The target was the OTU domain of mouse OTU domain-containing protein 4: LYRKLVAKDGSCLFRAVAEQVLHSQSRHVEVRMACIRYLRENREKFEAFIEGSFEEYLKRLENPQEWVGQVEISALSLMYRKDFVIYQEPNVSPSHVTENNFPEKVLLCFSNGNHYDIVYPI

The starting binder was an antibody Fv, with each chain numbered sequentially: VH: EVQLVQSGAEVKKPGSSVKVSCKASGGIFRDYAMSWVRQAPGQGLEWMGGIIPKRGTTNYAQKFQGRVTITADESTSTAYMELSSLRSEDTAVYYCARGHDDDNPLPLSWGQGTLVTVSS VL: NFMLTQPHSVSESPGKTVTISCTRSSGNIVLYLVYWYQQRPGSAPTTVIYRNNERPSGVPDRFSGSIDSSSNSASLTISGLKTEDEADYYCQSLGHSRRTAVFGGGTKLTVL

This is the structural model for those sequences.
């Protein structure tokens, strides 16, 4: 396994997904907006996990500095039909953060409690 | 180290409001996420809300939405929490707390606490 | 919305080791930070673990934190227990949006 670094900002998850699904990190805004549309169209599935107004949450999510987590990972998994696997340390078993039984995986490294990088199998 | 000093104890009547202050000494105030946490007698800690001055954001626990207002005055390095429409169950010690990150509300340092008693 | 569940109380003898659990009901705990606080009677809380497993300056290294993704839980471990460790302990983690936070219910540690 090797780690490909991603810029440390609120867009790092979407950059990682854009590289793995659209083959370009530069398309991360496209992934973010698609994720927001998916959440809006599937509000009944996700609203219970969000505190406060769901629409205000989605509006804040348009901000490229907005940090993201499980809700967005779950949505991206369903959108692109890939399960997410997170590595934190070498020689430690990864975490399966989605379990939708899709055949393909997105491998990420999560560090400092706030940053995603891409992981590739050797 | 940054020190957090809160305003003194208050006795309030039901239906009124209370505003508790929290002055941070040292450091660059806008770099800290500031949270407010309360603890009723004999009860656990309860997160009320927080402010991230650098990002210009305020967030509240749903239980307190509409009754709590958290603000900050950068020029005096002071955060404020105002709780309105007080009830007897709002009797608690109110803590301010400072994070060490500017992107989340989790505290590293704590103020001394302010007792607010709501009685008729 | 989610909960952090802690045991109501734990006890152990001086010199021994205790572990206090904190289980997250939804969302994978590895994606959110966990902090641990100690509160002695009549005192303000103090942070003993931040960012899952880091200690603030002045906290002895007999306090340690860990995350277990398979059980979706965090643990505070206190080795070499001392009577001064008798306190309430709270875990806290970020909400799904990372803009809010939730405390666990607290655990009373008794050192016998």
């Amino acid at each position: 396994l090797y780690r490909k670094l991603v810029a440390k900002d609120g867009s790092c998850l979407f950059r990682a997904v854009a590289e793995q699904v659209l083959h370009s990190q530069s398309r991360h805004v496209e992934v973010r907006m698609a994720c927001i549309r998916y959440l809006r169209e599937n509000r009944e599935k996700f609203e219970a996990f969000i505190e406060g107004s769901f629409e205000e949450y989605l509006k804040r999510l348009e901000n490229p500095q907005e940090w993201v987590g499980q809700v967005e990972i779950s949505a991206l998994s369903l959108m692109y039909r890939k399960d997410f696997v997170i590595y934190q340390e070498p020689n430690v078993s990864p975490s399966h953060v989605t379990e939708n039984n899709f055949p393909e995986k997105v491998l990420l490294c999560f560090s400092n409690g706030n940053h995603y990088d891409i992981v590739y199998p050797i | 180290e940054v020190q957090l000093v809160q305003s003194g104890a208050e006795v309030k009547k039901p239906g009124s409001s209370v505003k508790v202050s929290c002055k941070a000494s040292g450091g660059i105030f806008r770099d800290y996420a500031m949270s407010w946490v309360r603890q009723a007698p004999g009860q656990g800690l309860e997160w009320m809300g927080g402010i991230i001055p650098k990002r210009g954001t305020t967030n509240y626990a749903q239980k307190f939405q509409g009754r709590v207002t958290i603000t900050a005055d950068e020029s005096t390095s002071t955060a404020y929490m105002e709780l309105s429409s007080l009830r007897s169950e709002d009797t608690a010690v109110y803590y301010c707390a400072r994070g060490h990150d500017d992107d989340n509300p989790l505290p590293l340092s704590w103020g001394q606490g302010t007792l607010v008693t709501v009685s008729s | 919305n989610f909960m952090l569940t802690q045991p109501h109380s734990v006890s152990e003898s001086p010199g021994k080791t205790v572990t206090i659990s904190c289980t997250r009901s939804s969302g994978n705990i590895v994606l959110y930070l966990v902090y641990w606080y100690q509160q002695r009677p009549g005192s303000a809380p103090t942070t003993v673990i931040y960012r899952n497993n880091e200690r603030p300056s002045g906290v002895p290294d007999r306090f340690s934190g860990s995350i277990d993704s398979s059980s979706n839980s965090a643990s505070l471990t206190i080795s070499g227990l001392k009577t001064e460790d008798e306190a309430d302990y709270y875990c806290q983690s970020l909400g799904h949006s990372r803009r809010t936070a939730v405390f666990g219910g607290g655990t009373k540690l008794t050192v016998l």

Every structure described here, and every gain, loss or lack of change, was a computational estimate and not a measurement.

The first design changed D to F at position 103 in heavy CDR3, and the modelled interaction probably got weaker. Both side chains lay against target W67, so the aromatic ring found no new partner. Elsewhere, light R51 lost its hydrogen bond to the backbone of target N112. The starting antibody remained the parent sequence, the best so far and the basis for the next substitution.

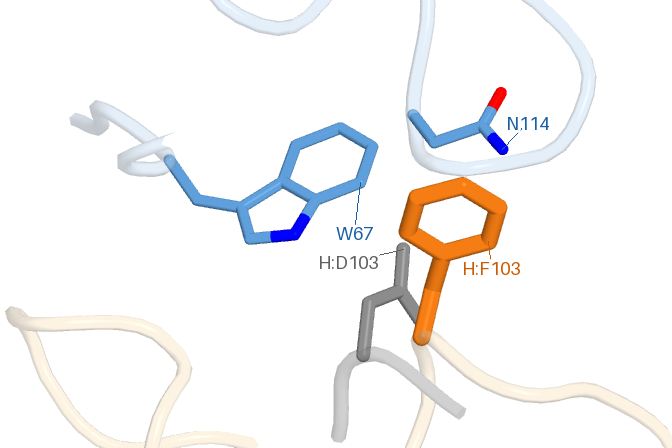
Heavy D to F at position 103 is shown near target W67 and N114, with the old side chain gray, the new one orange and target residues blue. The close-ups each come from a single predicted structure, whose polar contacts are dashed; some don't hold up in repeat predictions, and the text doesn't count them.

In light CDR1, L to N at position 33 was expected to reduce affinity. Leucine had rested against target G113, whereas the polar asparagine only grazed target N112 and G113. Heavy Q62 picked up contact with target E51, but heavy D103 left target W67, and the bond from light R51 to target N112 disappeared.

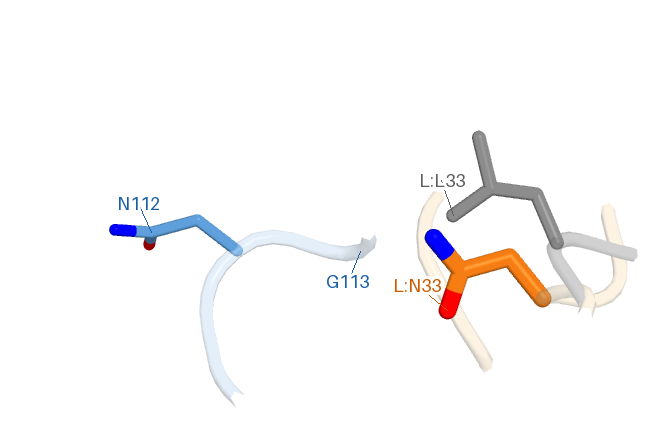
Light L to N at position 33 is shown with target N112 and G113.

With L to S at position 33 of the light chain, the modelled interface deteriorated. The short serine scarcely reached target G113, and the same contacts of heavy D103 and light R51 were lost. Both polar replacements may therefore have disturbed the fit beyond their own position. The parent sequence kept its leucine.

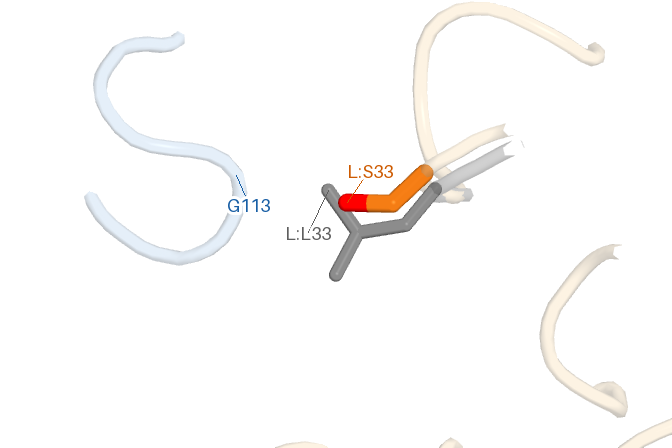
Light L to S at position 33 is shown with target G113.

Next came S to Y at position 26 in light CDR1, and the modelled interaction got stronger. Serine had touched only target F49, while tyrosine extended across target F49, Q70 and V71. A ring can cover aromatic and aliphatic surfaces like these, which may have helped in this setting. Light H96 also shifted from target F49 toward target G69 and Y57, hydrogen bonding to the latter. This design became the parent sequence.

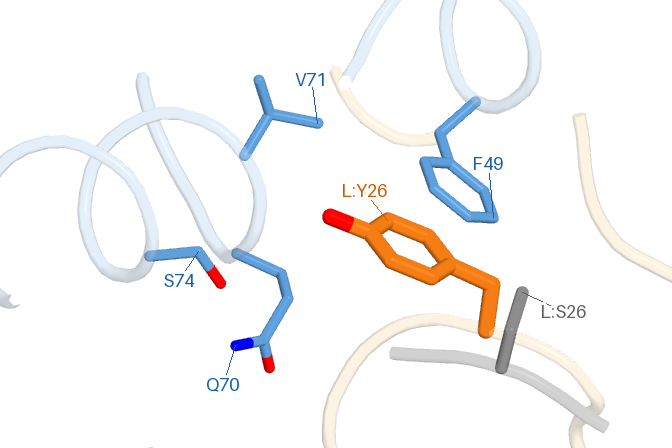
Light S to Y at position 26 is shown with target F49, Q70 and V71.

Changing R to F at position 98 in light CDR3 left predicted affinity about the same. Arginine had contacted target W67 and N114 and donated a hydrogen bond to the backbone of target G113. Phenylalanine cannot make that bond, but it lay against target W67 and G69. The exchange apparently balanced out, and it was not carried forward.

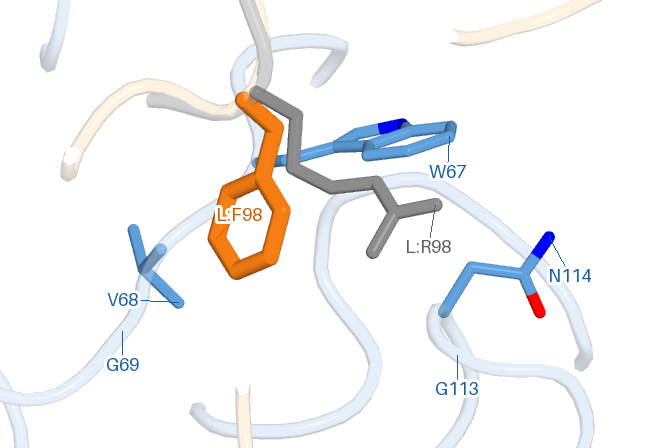
Light R to F at position 98 is shown with target W67, G69, G113 and N114.

The substitution of L to W at position 31 in light CDR1 made the modelled interaction far weaker. Leucine had nestled among target Q70, I73, F110 and Y116, a largely hydrophobic site. Tryptophan kept those neighbours, reached target I86 and V97, and hydrogen bonded to target Q70. These added contacts did not explain the result, although the bulky indole may have strained the fit. Leucine stayed.

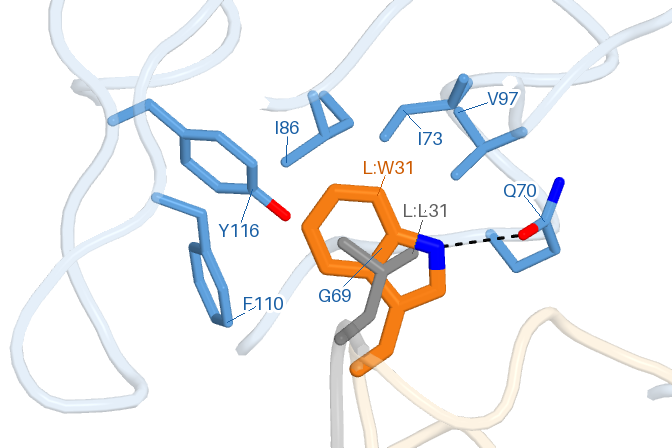
Light L to W at position 31 is shown with target Q70, I73, I86, V97, F110 and Y116.

In light CDR3, S to W at position 97 was expected to reduce affinity slightly. Serine had only brushed the target, whereas tryptophan lay along target Y57, R60, L61 and E66. Meanwhile, light L31 lost contact with target F110, and light N1 gave up backbone pairing with target A48 and F49. The new surface may have come at the expense of the existing fit, and the substitution was dropped.

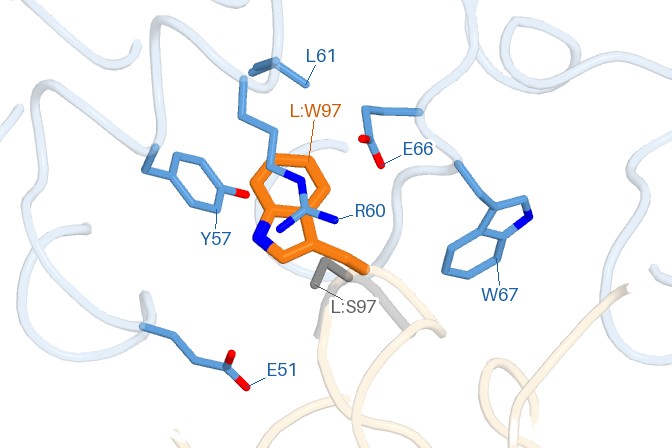
Light S to W at position 97 is shown with target Y57, R60, L61 and E66.

After Y to N at position 26 of the light chain, the modelled interface probably deteriorated. Asparagine still met target F49 but no longer reached target Q70 or V71. Light N28 gained hydrogen bonds to target Q70 and V97, while light L31 lost target Y116, so any cost could not be traced to the missing ring alone. Tyrosine was retained.

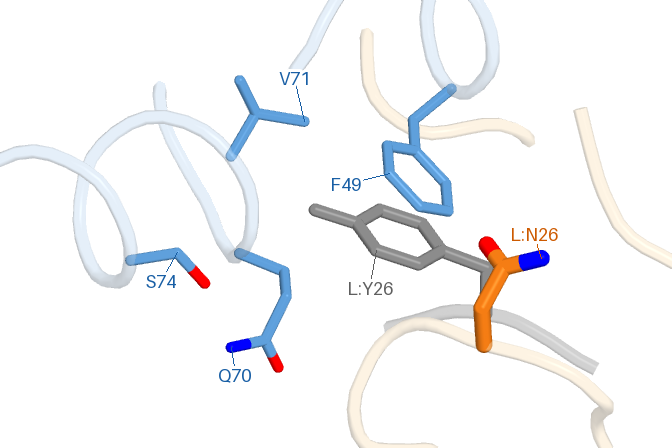
Light Y to N at position 26 is shown with target F49, Q70 and V71.

The next design carried V to S at position 30 in light CDR1, and the modelled interaction was essentially unchanged. Valine had leaned against target Q88 and S95. Serine engaged the same residues through hydrogen bonds, using its backbone for the glutamine and its hydroxyl for the serine. Polar bonding seemed to compensate for nonpolar contact without surpassing it, and the parent sequence stood.

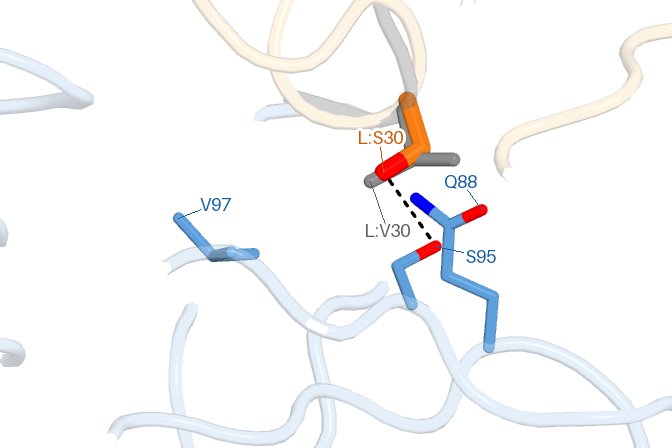
Light V to S at position 30 is shown with target Q88, S95 and V97.

Two light chain substitutions came together, Y to S at position 26 and H to N at position 96, and the modelled interaction got weaker. Serine hardly met target F49. In CDR3, histidine had hydrogen bonded to target Y57 and E72 and fitted against target G69, Q70 and V71. Asparagine lost these contacts, keeping a backbone bond to target E51 and adding a bond to the backbone of target F49. Both positions gave up contact, so neither could take the blame alone, and neither change was kept.

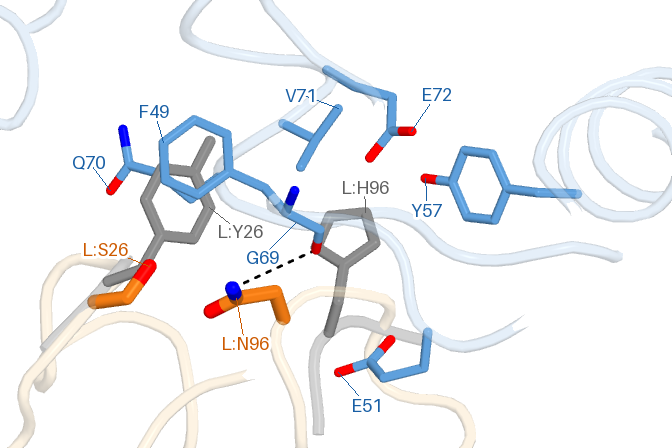
Light Y to S at position 26 and H to N at position 96 are shown with target F49, E51, Y57, V71 and E72.

With V to I at position 30 of the light chain, the modelled interface improved. Isoleucine preserved the contacts with target Q88 and S95 and also reached I86 on a target strand. Its extra carbon plausibly extended hydrophobic contact while retaining the branched shape of valine. This substitution joined light Y26 in the parent sequence.

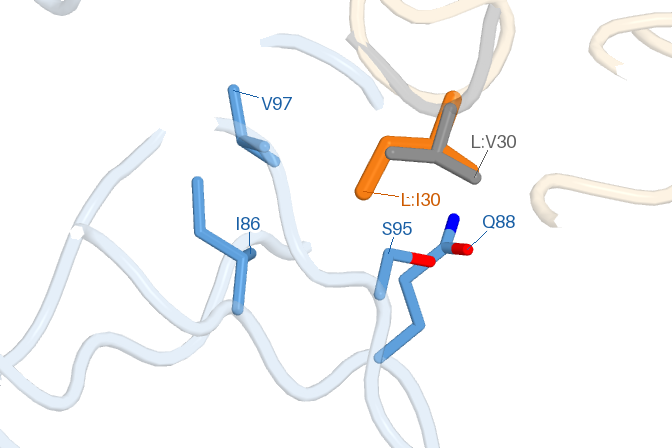
Light V to I at position 30 is shown with target I86, Q88 and S95.

The following design combined L to A at position 108 in heavy CDR3 with L to G at position 33 in light CDR1, and was expected to enhance affinity. Neither position held a persistent target contact in the parent sequence or afterward, and light R51 and light H96 lost hydrogen bonds to target N112 and Y57, respectively. The contacts thus offered no explanation. Smaller residues may have let the loops settle differently, but their separate contributions were unknown. Both were carried forward.

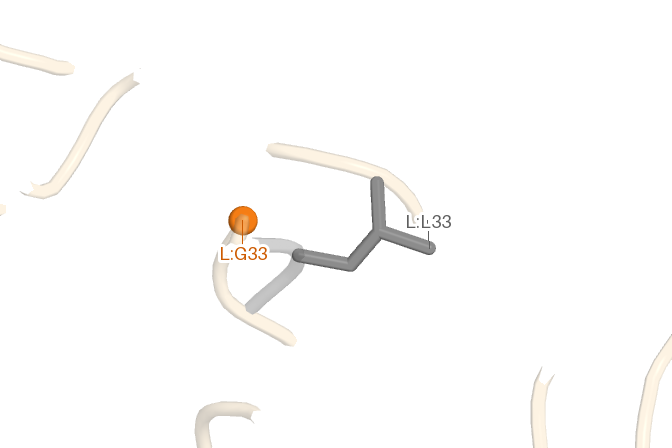
Light L to G at position 33 is shown, with no target residue near enough to be drawn.

Substituting Y to W at position 26 of the light chain made little difference to predicted affinity. Tryptophan covered target F49, Q70 and V71, just as tyrosine had, so the larger ring apparently had little to add. Around target W67, heavy R55 and heavy D103 gained contact as light Y32 lost it. The parent sequence was unchanged.

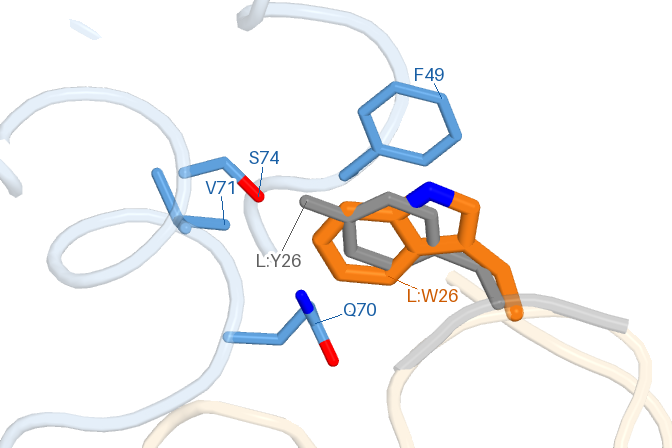
Light Y to W at position 26 is shown with target F49, Q70 and V71.

When Y to L at position 26 was paired with G to L at position 27 in light CDR1, the modelled interaction held roughly steady. Light L26 touched only target F49, but light L27 spread over target F49, Q70 and V71, where glycine had made almost no contact. This suggested that a neighbouring position could cover the same patch. The pair was not adopted.

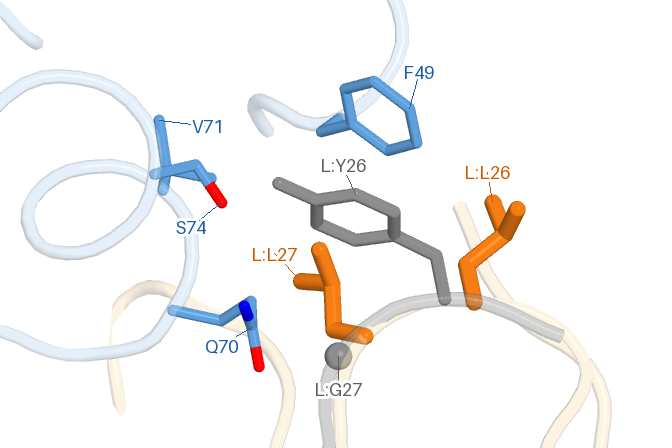
Light Y to L at position 26 and G to L at position 27 are shown with target F49, Q70 and V71.

Another light CDR1 design joined Y to S at position 26 with N to L at position 28, and the modelled interface deteriorated sharply. Serine retained only a glancing contact with target F49. Leucine, like asparagine before it, touched target V97 and bonded through its backbone to target Q70. Farther along the loop, light I30, L31 and Y32 lost contact with target I86, G69 and W67, respectively. The pair may have displaced the loop, and it was discarded.

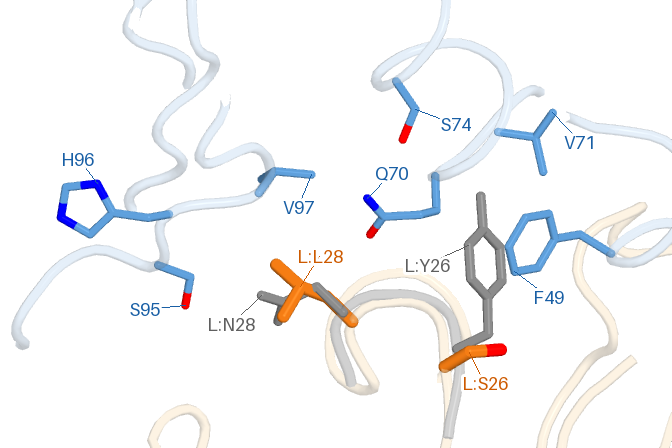
Light Y to S at position 26 and N to L at position 28 are shown with target F49, Q70, V71 and V97.

On its own, Y to S at position 26 of the light chain left expected affinity about level. Serine kept target F49 and lost target Q70 and V71, while heavy Q62 engaged target E51 and light N1 bonded to the backbone of target F49, perhaps compensating. Tyrosine stayed, though its earlier advantage seemed to depend on the surrounding sequence. The comparison also implicated light L28, alone or together with the serine, in the previous design's large predicted loss.

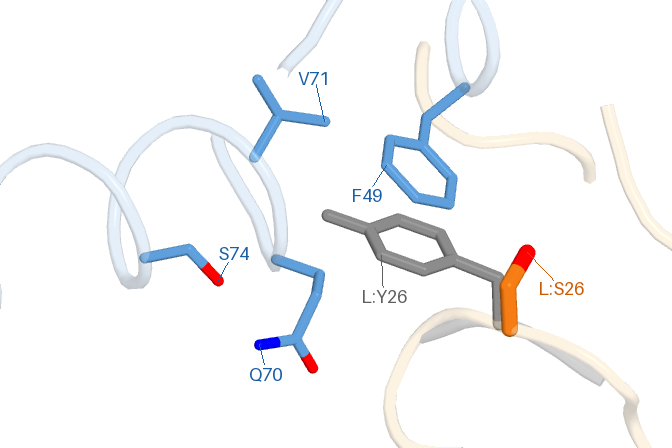
Light Y to S at position 26 is shown with target F49, Q70 and V71.

Combining L to Y at position 31 with R to H at position 99, in light CDR1 and CDR3, was expected to reduce affinity greatly. Leucine had fitted against target G69, Q70, F110 and Y116, and arginine had formed a salt bridge with target E66, despite lying near the positive target R60. The new complex could not be placed reliably, so its contacts were unknown. Crowding by the ring and loss of the salt bridge were both possible causes. Neither substitution was retained.

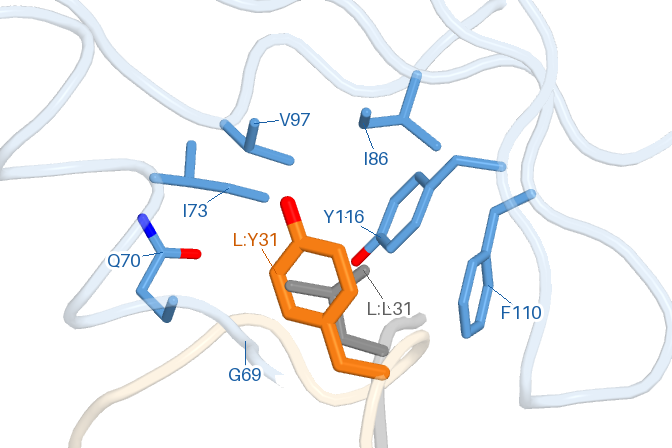
Light L to Y at position 31 is shown with target G69, Q70, F110 and Y116.

With Y to I at position 26 of the light chain, the modelled interaction got weaker. Isoleucine reached target F49 but not Q70 or V71, and light H96 lost both its contact with target V71 and its hydrogen bond to target E72. Because serine had been tolerated in this same parent sequence, the missing ring was an insufficient explanation. The branched side chain may instead have unsettled its surroundings, and it was not kept.

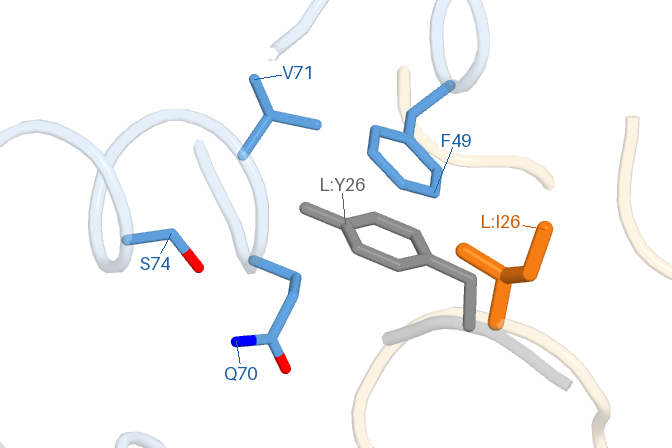
Light Y to I at position 26 is shown with target F49, Q70 and V71.

The best design overall therefore carried S to Y at position 26, V to I at position 30 and L to G at position 33 in the light chain, with L to A at position 108 in the heavy chain. Its interface was predicted with confidence, and its modelled interaction was far stronger than that of the starting antibody.

Its sequence was: VH: EVQLVQSGAEVKKPGSSVKVSCKASGGIFRDYAMSWVRQAPGQGLEWMGGIIPKRGTTNYAQKFQGRVTITADESTSTAYMELSSLRSEDTAVYYCARGHDDDNPLPASWGQGTLVTVSS VL: NFMLTQPHSVSESPGKTVTISCTRSYGNIILYGVYWYQQRPGSAPTTVIYRNNERPSGVPDRFSGSIDSSSNSASLTISGLKTEDEADYYCQSLGHSRRTAVFGGGTKLTVL

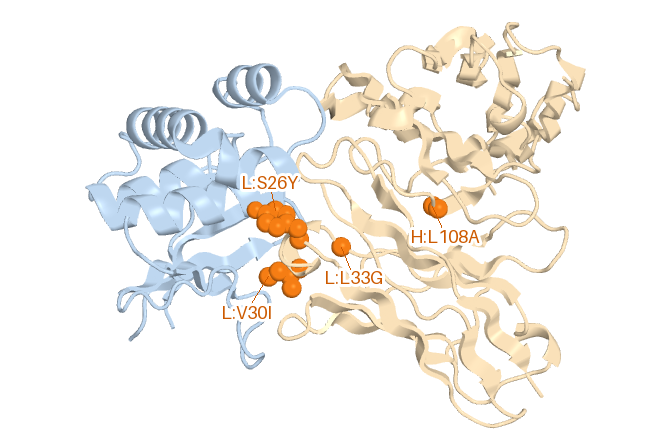
The whole final complex is shown with the target pale blue, the binder pale orange and side chains that differ from the start as orange spheres.

Taken together, the predictions favored an interface carried mainly by light CDR1 and CDR3. They preferred moderately sized aliphatic side chains at light positions 30 and 31, with isoleucine reaching target I86 and leucine lying against target F110 and Y116. Light N28 and Y32 supplied hydrogen bonds to target Q70. At light position 26, tyrosine or tryptophan covered target F49, Q70 and V71, although serine did about as well in the final background. Small residues at light position 33 and heavy position 108 were favored as a pair, for reasons the contacts left open.

In light CDR3, the favored design kept polar partners for the target's acidic residues: light H96 for E72, light R99 for E66 and light T100 for E51, none of them tested alone. Light position 98 accepted arginine or phenylalanine against target W67.

The predictions argued most strongly against tryptophan at light position 31, and against the paired changes that put tyrosine there or leucine at light position 28. They also disfavored asparagine or serine at light position 33, isoleucine and probably asparagine at light position 26, probably phenylalanine at heavy position 103 and, mildly, tryptophan at light position 97. Added bulk seemed to help only where it reached nearby target surface while leaving the central light chain contacts largely in place.